# Tuning a minibinder against BtrW

The target was the serine/threonine-protein kinase BtrW from Bordetella.

Target sequence: MSSKTDTLELSVTATTATDALYWLEHIALRDRWSARLRFTLTLCADEALNNIVSHAFTPGHPAAIHLTLRQTRREVSLHIADNGAAYDPTQALSPPLARSLDDAQPGGHGLRLMRHFMHALSYQRRDGWNHLTLTSHSAPES

Starting binder: MTLREIFEAALDELQEAWDALMGAKRGARGGGDPEEVERAQRRFRRVARQADRVLYLLEREERR

Predicted complex (target, then binder):
């Protein structure tokens, strides 16, 4: 199997993250993703998109979010591009690790789990757009 | 039980909680029960905090 590419263009609304999740769920069913891949990628996408919506856009800003999902034989990557203000969700998702046994509570749980689930997590700002990429293996770990 | 085994159990519970939350949200789109979404959300948050805590401990142990 060569690569597959799926795209979705979204505006920023109250349903932006939910619409993306339904799109991913449709692809997961179509392409027979494992339950674990579906779980981890939709969870991480939800966390990332909610952070983007909350921090990259102000009211009245013309806002767009473009999703590109690429699948190869062993890898699935989700690319999230937005035209909002420069905002790196991986920094907001990077809680301090020192002395934090009592601080293992909410507020930072998404990043640690996201870094655990995803093979790669990267951010770049280019030409007025933020680019976040989540990469996962599409097959069971060996 | 090792920390690894405890973490894997926490991930299974997290997956179940996530699936329940997604299912509740799909039902609510059709005019379903908003209290079901709220219950599923609370469970998901609790289980996610637990999984994150165990992962934190596991990562510290494995660094040693």
């Amino acid at each position: 199997m060569s690569s597959k590419t799926d795209t979705l263009e979204l505006s920023v609304t109250a349903t932006t993250a939910t619409d993306a999740l339904y799109w991913l769920e449709h692809i997961a069913l179509r392409d027979r993703w494992s339950a674990r891949l579906r779980f981890t990628l939709t969870l991480c996408a939800d966390e990332a998109l909610n952070n983007i919506v909350s921090h990259a856009f102000t009211p009245g800003h013309p806002a767009a979010i473009h999703l590109t999902l690429r699948q190869t034989r062993r890898e699935v990557s989700l690319h999230i591009a937005d035209n909002g203000a420069a905002y790196d969700p991986t920094q907001a998702l990077s809680p301090p690790l020192a002395r934090s046994l009592d601080d293992a509570q909410p507020g930072g749980h998404g990043l640690r789990l996201m870094r655990h689930f995803m093979h790669a997590l990267s951010y770049q700002r280019r030409d007025g757009w933020n680019h976040l990429t989540l990469t996962s293996h599409s097959a069971p770990e060996s | 039980m090792t920390l690894r085994e405890i973490f894997e159990a926490a991930l299974d519970e997290l997956q179940e909680a996530w699936d329940a939350l997604m299912g509740a949200k799909r039902g609510a789109r059709g005019g379903g029960d908003p209290e079901e979404v709220e219950r599923a959300q609370r469970r998901f948050r609790r289980v996610a905090r637990q999984a994150d805590r165990v992962l934190y401990l596991l990562e510290r142990e494995e660094r040693r």

All structures and binding changes here were predicted by computer, not observed in an experiment.

## The patch around target Leu113

The first design put methionine in place of binder Leu55, which lay against the target's Arg112, Leu113 and His116. The swap was predicted to weaken binding. Methionine kept those neighbors, while binder Leu14 gained target Phe117 and binder Tyr56 lost target Arg112. The contacts explain little, though a more flexible side chain may have fitted less snugly.

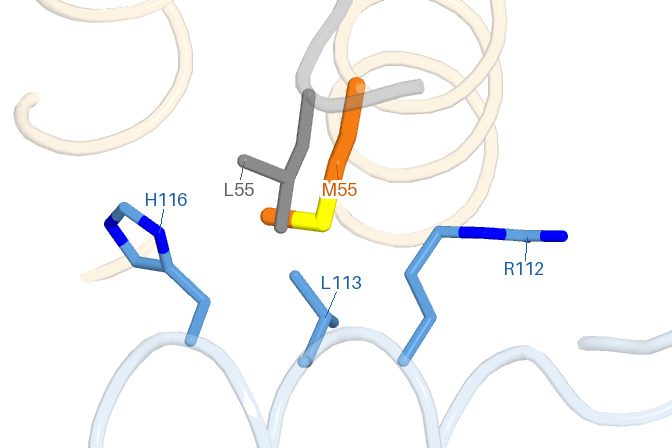
Methionine (orange, new) in place of binder Leu55 (gray, old), with target Arg112, Leu113 and His116 in blue. Throughout, dashed lines are the polar contacts of just the one model drawn; a bond that most other predictions lack is treated as absent in the text.

Next came tyrosine in place of binder Leu14, which touched target Phe39, together with glutamate in place of Leu55. Expected affinity fell sharply. Tyr14 reached target Leu43 and Leu113 as well, and Glu55 formed salt bridges with target Arg112 and Arg115 and a hydrogen bond to His116. Burying polar groups near Leu113 may have cost more than these bonds repaid, but neither swap was tested alone.

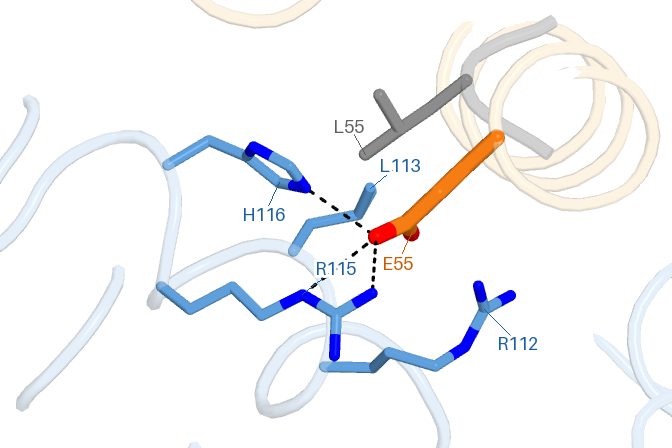
Glutamate in place of binder Leu55, with target Arg112, Leu113, Arg115 and His116.

Another design had methionine in place of binder Phe7, which rested on target Leu113 and His116, and phenylalanine in place of Asp52, which touched target His109 and paired with Arg112. Together they were predicted to weaken binding. Met7 made no lasting contact, and Phe52 met target Ala104, His109 and Leu113 but could not form the salt bridge. Either loss could have been responsible.

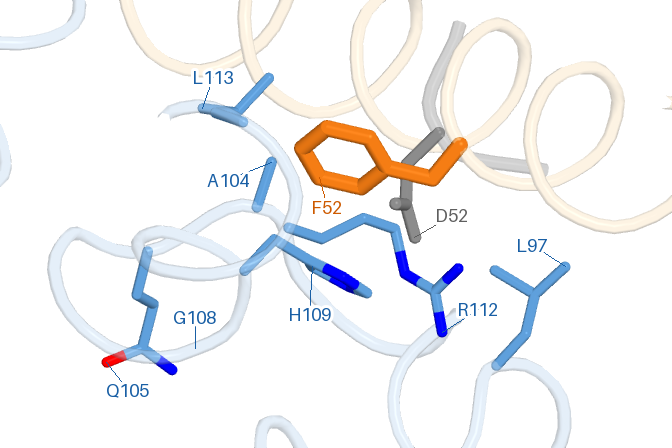
Phenylalanine in place of binder Asp52, with target residues including Ala104, His109, Arg112 and Leu113.

## The first helix, facing target Tyr22 and Thr42

Leucine went in place of binder Arg29, which leaned on target Tyr22. Predicted binding hardly changed. Leucine touched the same ring, suggesting that the charge was dispensable.

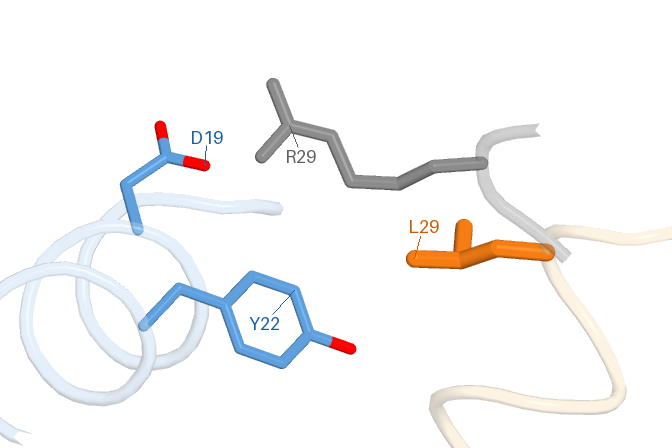
Leucine in place of binder Arg29, with target Asp19 and Tyr22.

Then came tyrosine in place of binder Trp18, which spanned target Leu21, Phe39, Thr42, Leu43 and Asp46 and hydrogen-bonded to Thr42. This swap was expected to reduce affinity greatly. Tyrosine kept Phe39 and Thr42, hydrogen bond included, but lost the rest. The site apparently needed the breadth of tryptophan's double ring.

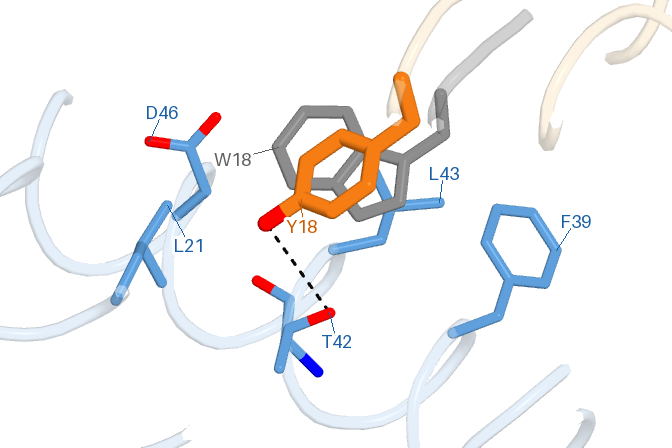
Tyrosine in place of binder Trp18, with target Leu21, Phe39, Thr42, Leu43 and Asp46.

## The second helix and the target's Leu97 loop

One design combined tryptophan in place of binder Lys25, which grazed target Tyr22, with serine in place of Tyr56. That tyrosine hydrogen-bonded to the backbone of target Leu97 and lay against Leu97, Ser100, Leu101 and Arg112. The pair left expected affinity about the same. Trp25 found target Leu21, while Ser56 only brushed Arg112. Either the tyrosine's contacts were worth little or Trp25 made up for them.

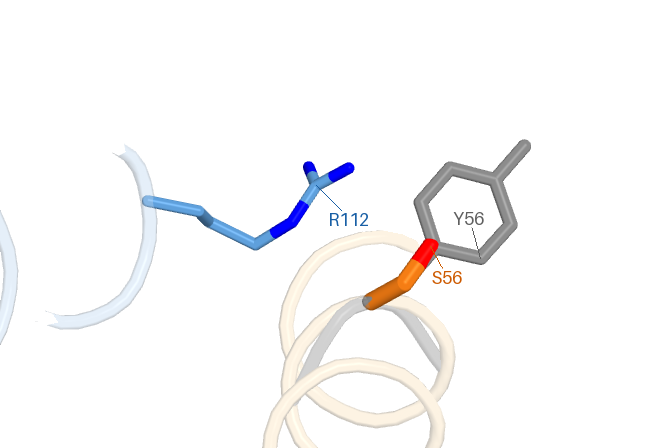
Serine in place of binder Tyr56 beside target Arg112, with the old binder overlaid on the new pose.

Phenylalanine was tried in place of binder Leu57, which had no stable contact with the target. No real change in binding was predicted. The ring found no partner either, so this position probably lay outside the interface.

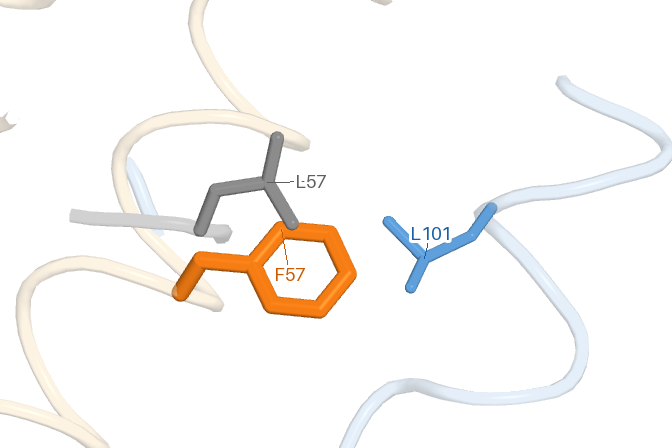
Phenylalanine in place of binder Leu57, with target Leu101.

The next swap was valine in place of binder Ala51, which sat against target Leu113. It was predicted to weaken binding. Although larger, valine made only glancing contact with Leu113. Its branched side chain may have been too bulky to let the helix settle as before.

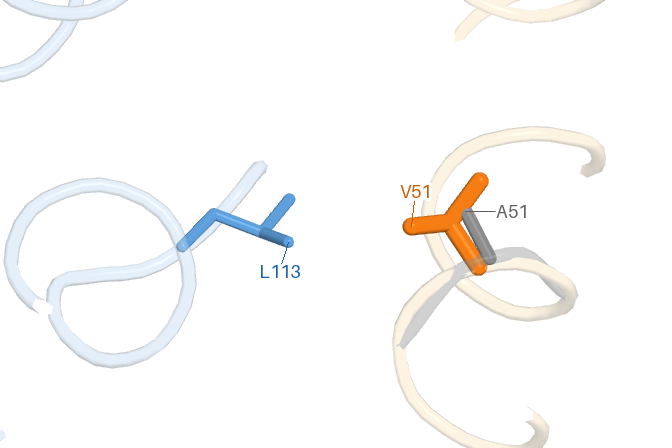
Valine in place of binder Ala51 beside target Leu113, with the old binder overlaid on the new pose.

Serine in place of binder Lys25, at the edge of target Tyr22, was paired with arginine in place of Tyr56, the Leu97 loop's partner. This design was expected to reduce affinity. Ser25 still skimmed Tyr22, while Arg56 lost the loop and brought its positive charge close to target Arg112. Since serine had given up the loop without a net penalty, repulsion was the likelier cause, although the accompanying swaps differed.

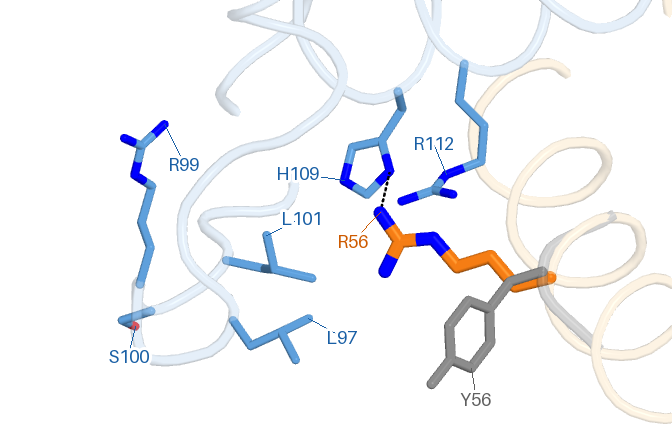
Arginine in place of binder Tyr56, with target residues including Leu97, Ser100, Leu101 and Arg112.

## The rim near target Tyr22

Valine in place of binder Arg29 shortened the side chain resting on target Tyr22. Expected affinity held steady. Valine scarcely reached the ring, so that contact probably contributed little.

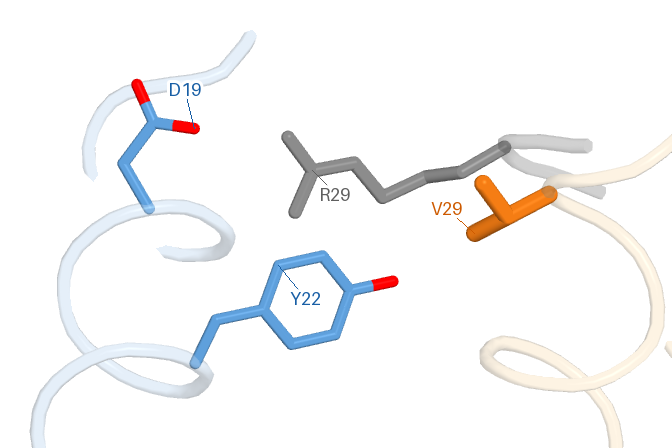
Valine in place of binder Arg29, with target Asp19 and Tyr22.

Asparagine in place of binder Asp19, which formed a salt bridge with target Arg38, came with methionine in place of Arg29, the neighbor of target Tyr22. Binding was predicted to stay much as it was. Met29 kept the tyrosine contact, and Asn19 had no consistent partner. The salt bridge seemed expendable, as water-exposed ones often are.

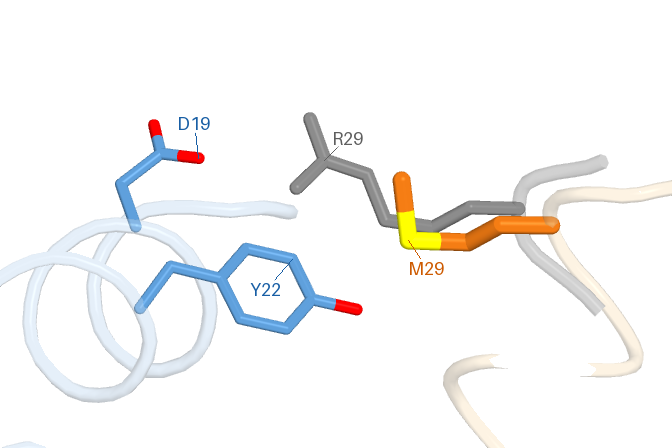
Methionine in place of binder Arg29, with target Asp19 and Tyr22.

The following design put alanine in place of binder Arg29, beside target Tyr22, and aspartate in place of Arg49, which had no regular target contact. These swaps had little effect on expected affinity. Ala29 only grazed the ring and Asp49 stayed free, which suggested that neither positive charge mattered much.

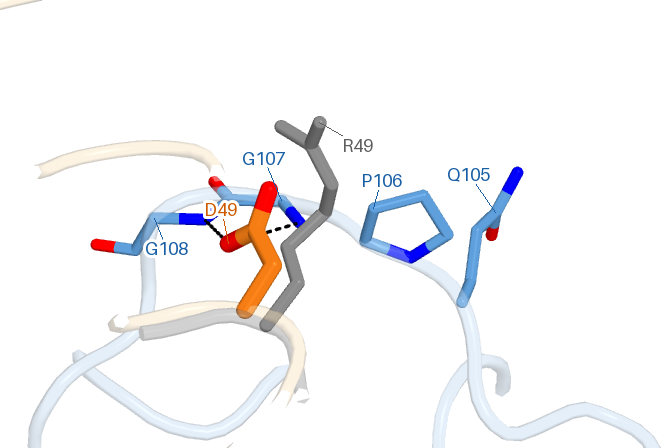
Aspartate in place of binder Arg49, with target Gln105, Pro106, Gly107 and Gly108.

Isoleucine was also tried in place of binder Arg29, opposite target Tyr22. It was predicted neither to strengthen nor to weaken binding. It lay against the ring much as leucine had, consistent with a tolerant edge position.

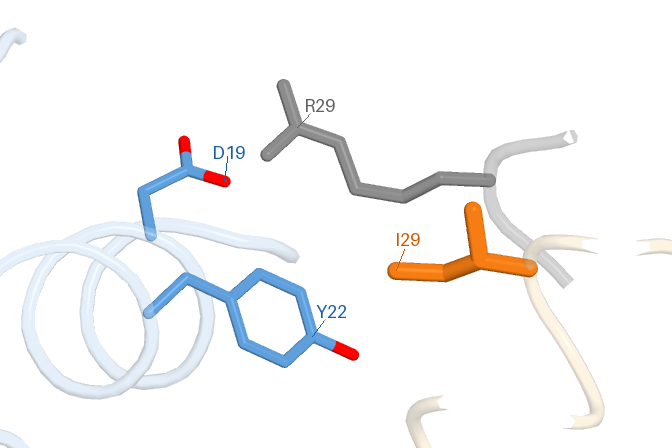
Isoleucine in place of binder Arg29, with target Asp19 and Tyr22.

## Hydrophobic contacts along both helices

Isoleucine in place of binder Ala48, which lightly touched target His109 and Leu113, was combined with tryptophan in place of Tyr56, which contacted the Leu97 loop and Arg112. Expected affinity was essentially unchanged. Ile48 settled on Leu113, while Trp56 kept Leu97 and Arg112 but lost the backbone hydrogen bond. The gains and losses may have canceled, or all been small.

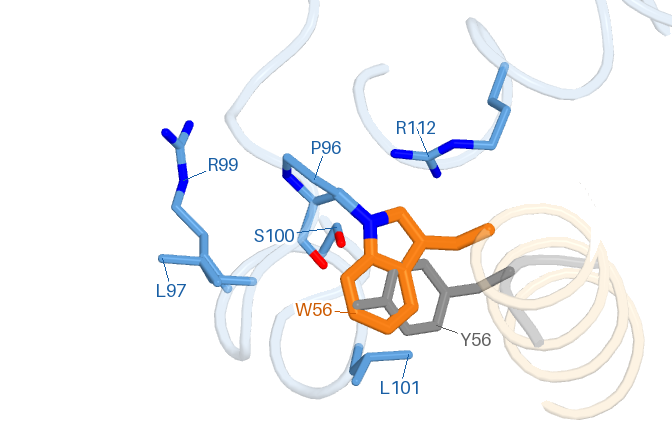
Tryptophan in place of binder Tyr56, with target residues including Leu97, Ser100, Leu101 and Arg112.

Valine then went in place of binder Met22, which lay against target Leu21 and Glu25. The swap was predicted to strengthen binding, and this became the best design so far. Valine kept both neighbors, and binder Lys25 gained a hydrogen bond, involving backbone, with target Tyr22. A shorter, stiffer side chain may have let the helix sit closer.

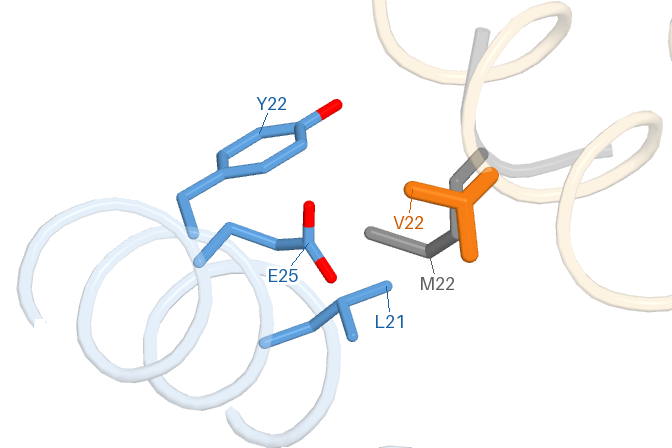
Valine in place of binder Met22, with target Leu21, Tyr22 and Glu25.

With Val22 retained, the next design added valine in place of binder Leu11, which touched target Phe117, and phenylalanine in place of Asp19, which by now had no steady partner. The pair was expected to enhance affinity, and both were kept in the new best design so far. Val11 still met Phe117, and Phe19 spread over target Ala35, Arg38 and Phe39. Binder Arg26 gained target Tyr22, while binder Ala51 lost target Leu113. The ring's added hydrophobic contact was a plausible cause, but its share could not be separated from that of Val11.

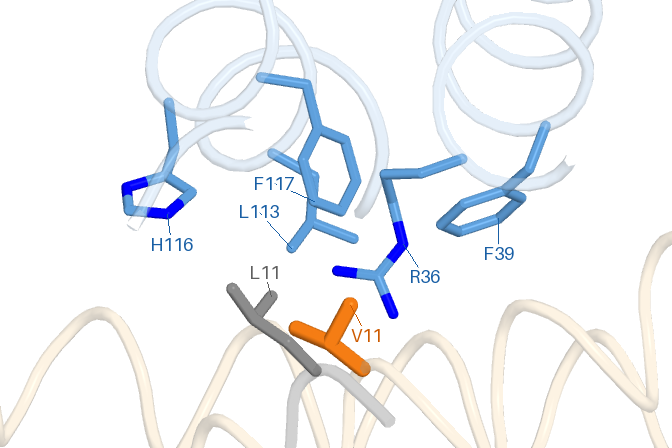
Valine in place of binder Leu11, with target Arg36, Phe39, Leu113, His116 and Phe117.

On that background came glutamate in place of binder Arg53, which touched target Leu101, and alanine in place of Val54, which had no lasting target contact. Predicted binding stayed about level. Neither new residue engaged the target, so the Leu101 contact seemed minor.

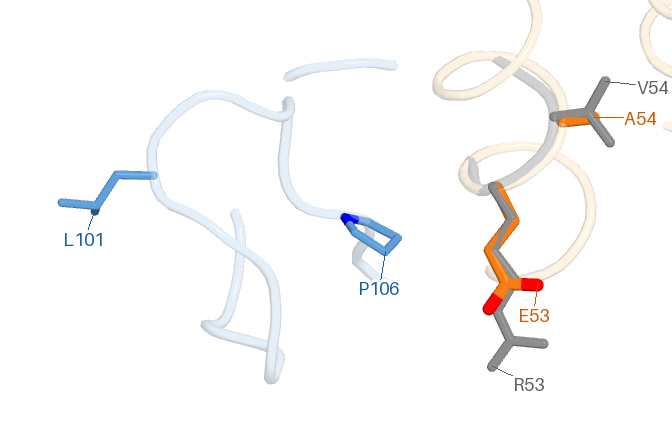
Glutamate in place of binder Arg53 and alanine in place of Val54, with target Leu101 and Pro106.

## The Phe39 patch and the edges of the interface

Arginine in place of binder Trp18, which covered target Phe39 and its neighbors, was paired with aspartate in place of Tyr56, which now touched only target Arg112. This design was predicted to weaken binding severely. It yielded no reliable bound structure, so its contacts could not be read. Given the earlier result with Tyr18, losing the tryptophan was the main suspect, though Asp56 may have contributed.

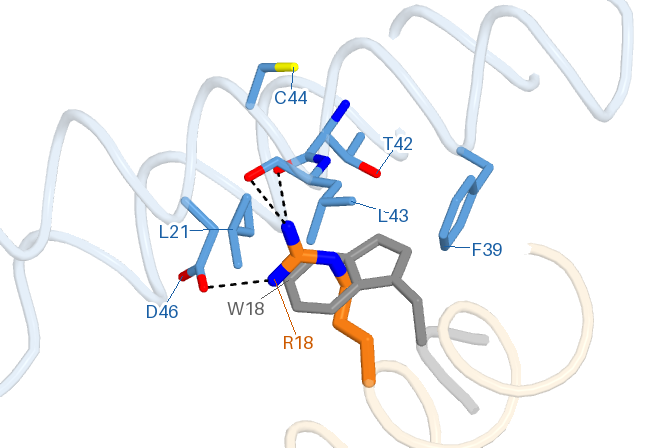
Arginine in place of binder Trp18, with target residues including Leu21, Phe39, Thr42, Leu43 and Asp46.

Lysine was tried in place of binder Arg29, still against target Tyr22. Expected affinity barely moved. Lysine kept that contact and binder Arg53 lost target Leu101, both apparently of little consequence.

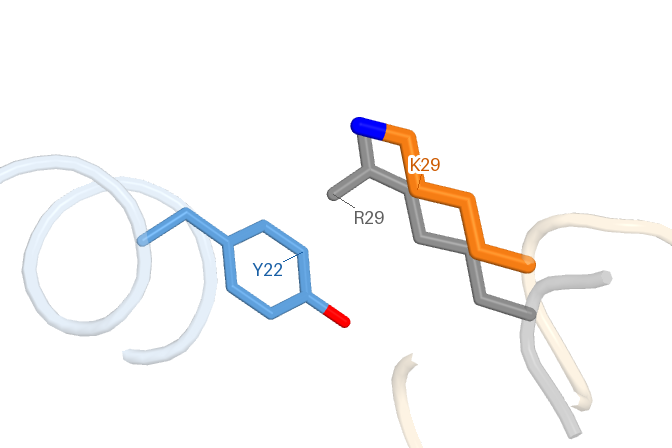
Lysine in place of binder Arg29, with target Tyr22.

## What BtrW wants from a binder

The best design overall carried Val11, Phe19 and Val22. It was predicted to bind more strongly than the starting binder, with a confidently modelled interface.

Final binder: MTLREIFEAAVDELQEAWFALVGAKRGARGGGDPEEVERAQRRFRRVARQADRVLYLLEREERR

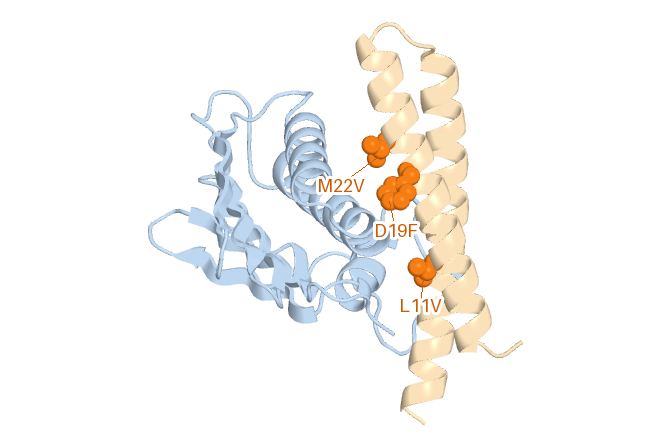
The final complex, with the target pale blue, the binder pale orange and the side chains changed from the start shown as orange spheres.

The predictions favored a hydrophobic core built around binder Trp18, whose broad ring covered target Leu21, Phe39, Thr42, Leu43 and Asp46. Beside it, they favored compact valine at binder position 22 and, as a pair, Val11 against target Phe117 with Phe19 over target Ala35, Arg38 and Phe39. On the second helix, they preferred leucine at 55 and small alanine at 51. Binder Phe7, Leu14 and Asp52, the last paired with target Arg112, also looked worth keeping, though each was changed only alongside another swap.

Binder position 29 accepted every side chain tried, and 49, 53, 54 and 57 appeared tolerant too. The predictions argued against replacing Trp18 and, less certainly, against putting polar groups into the Leu113 patch or a positive charge at binder position 56, next to target Arg112.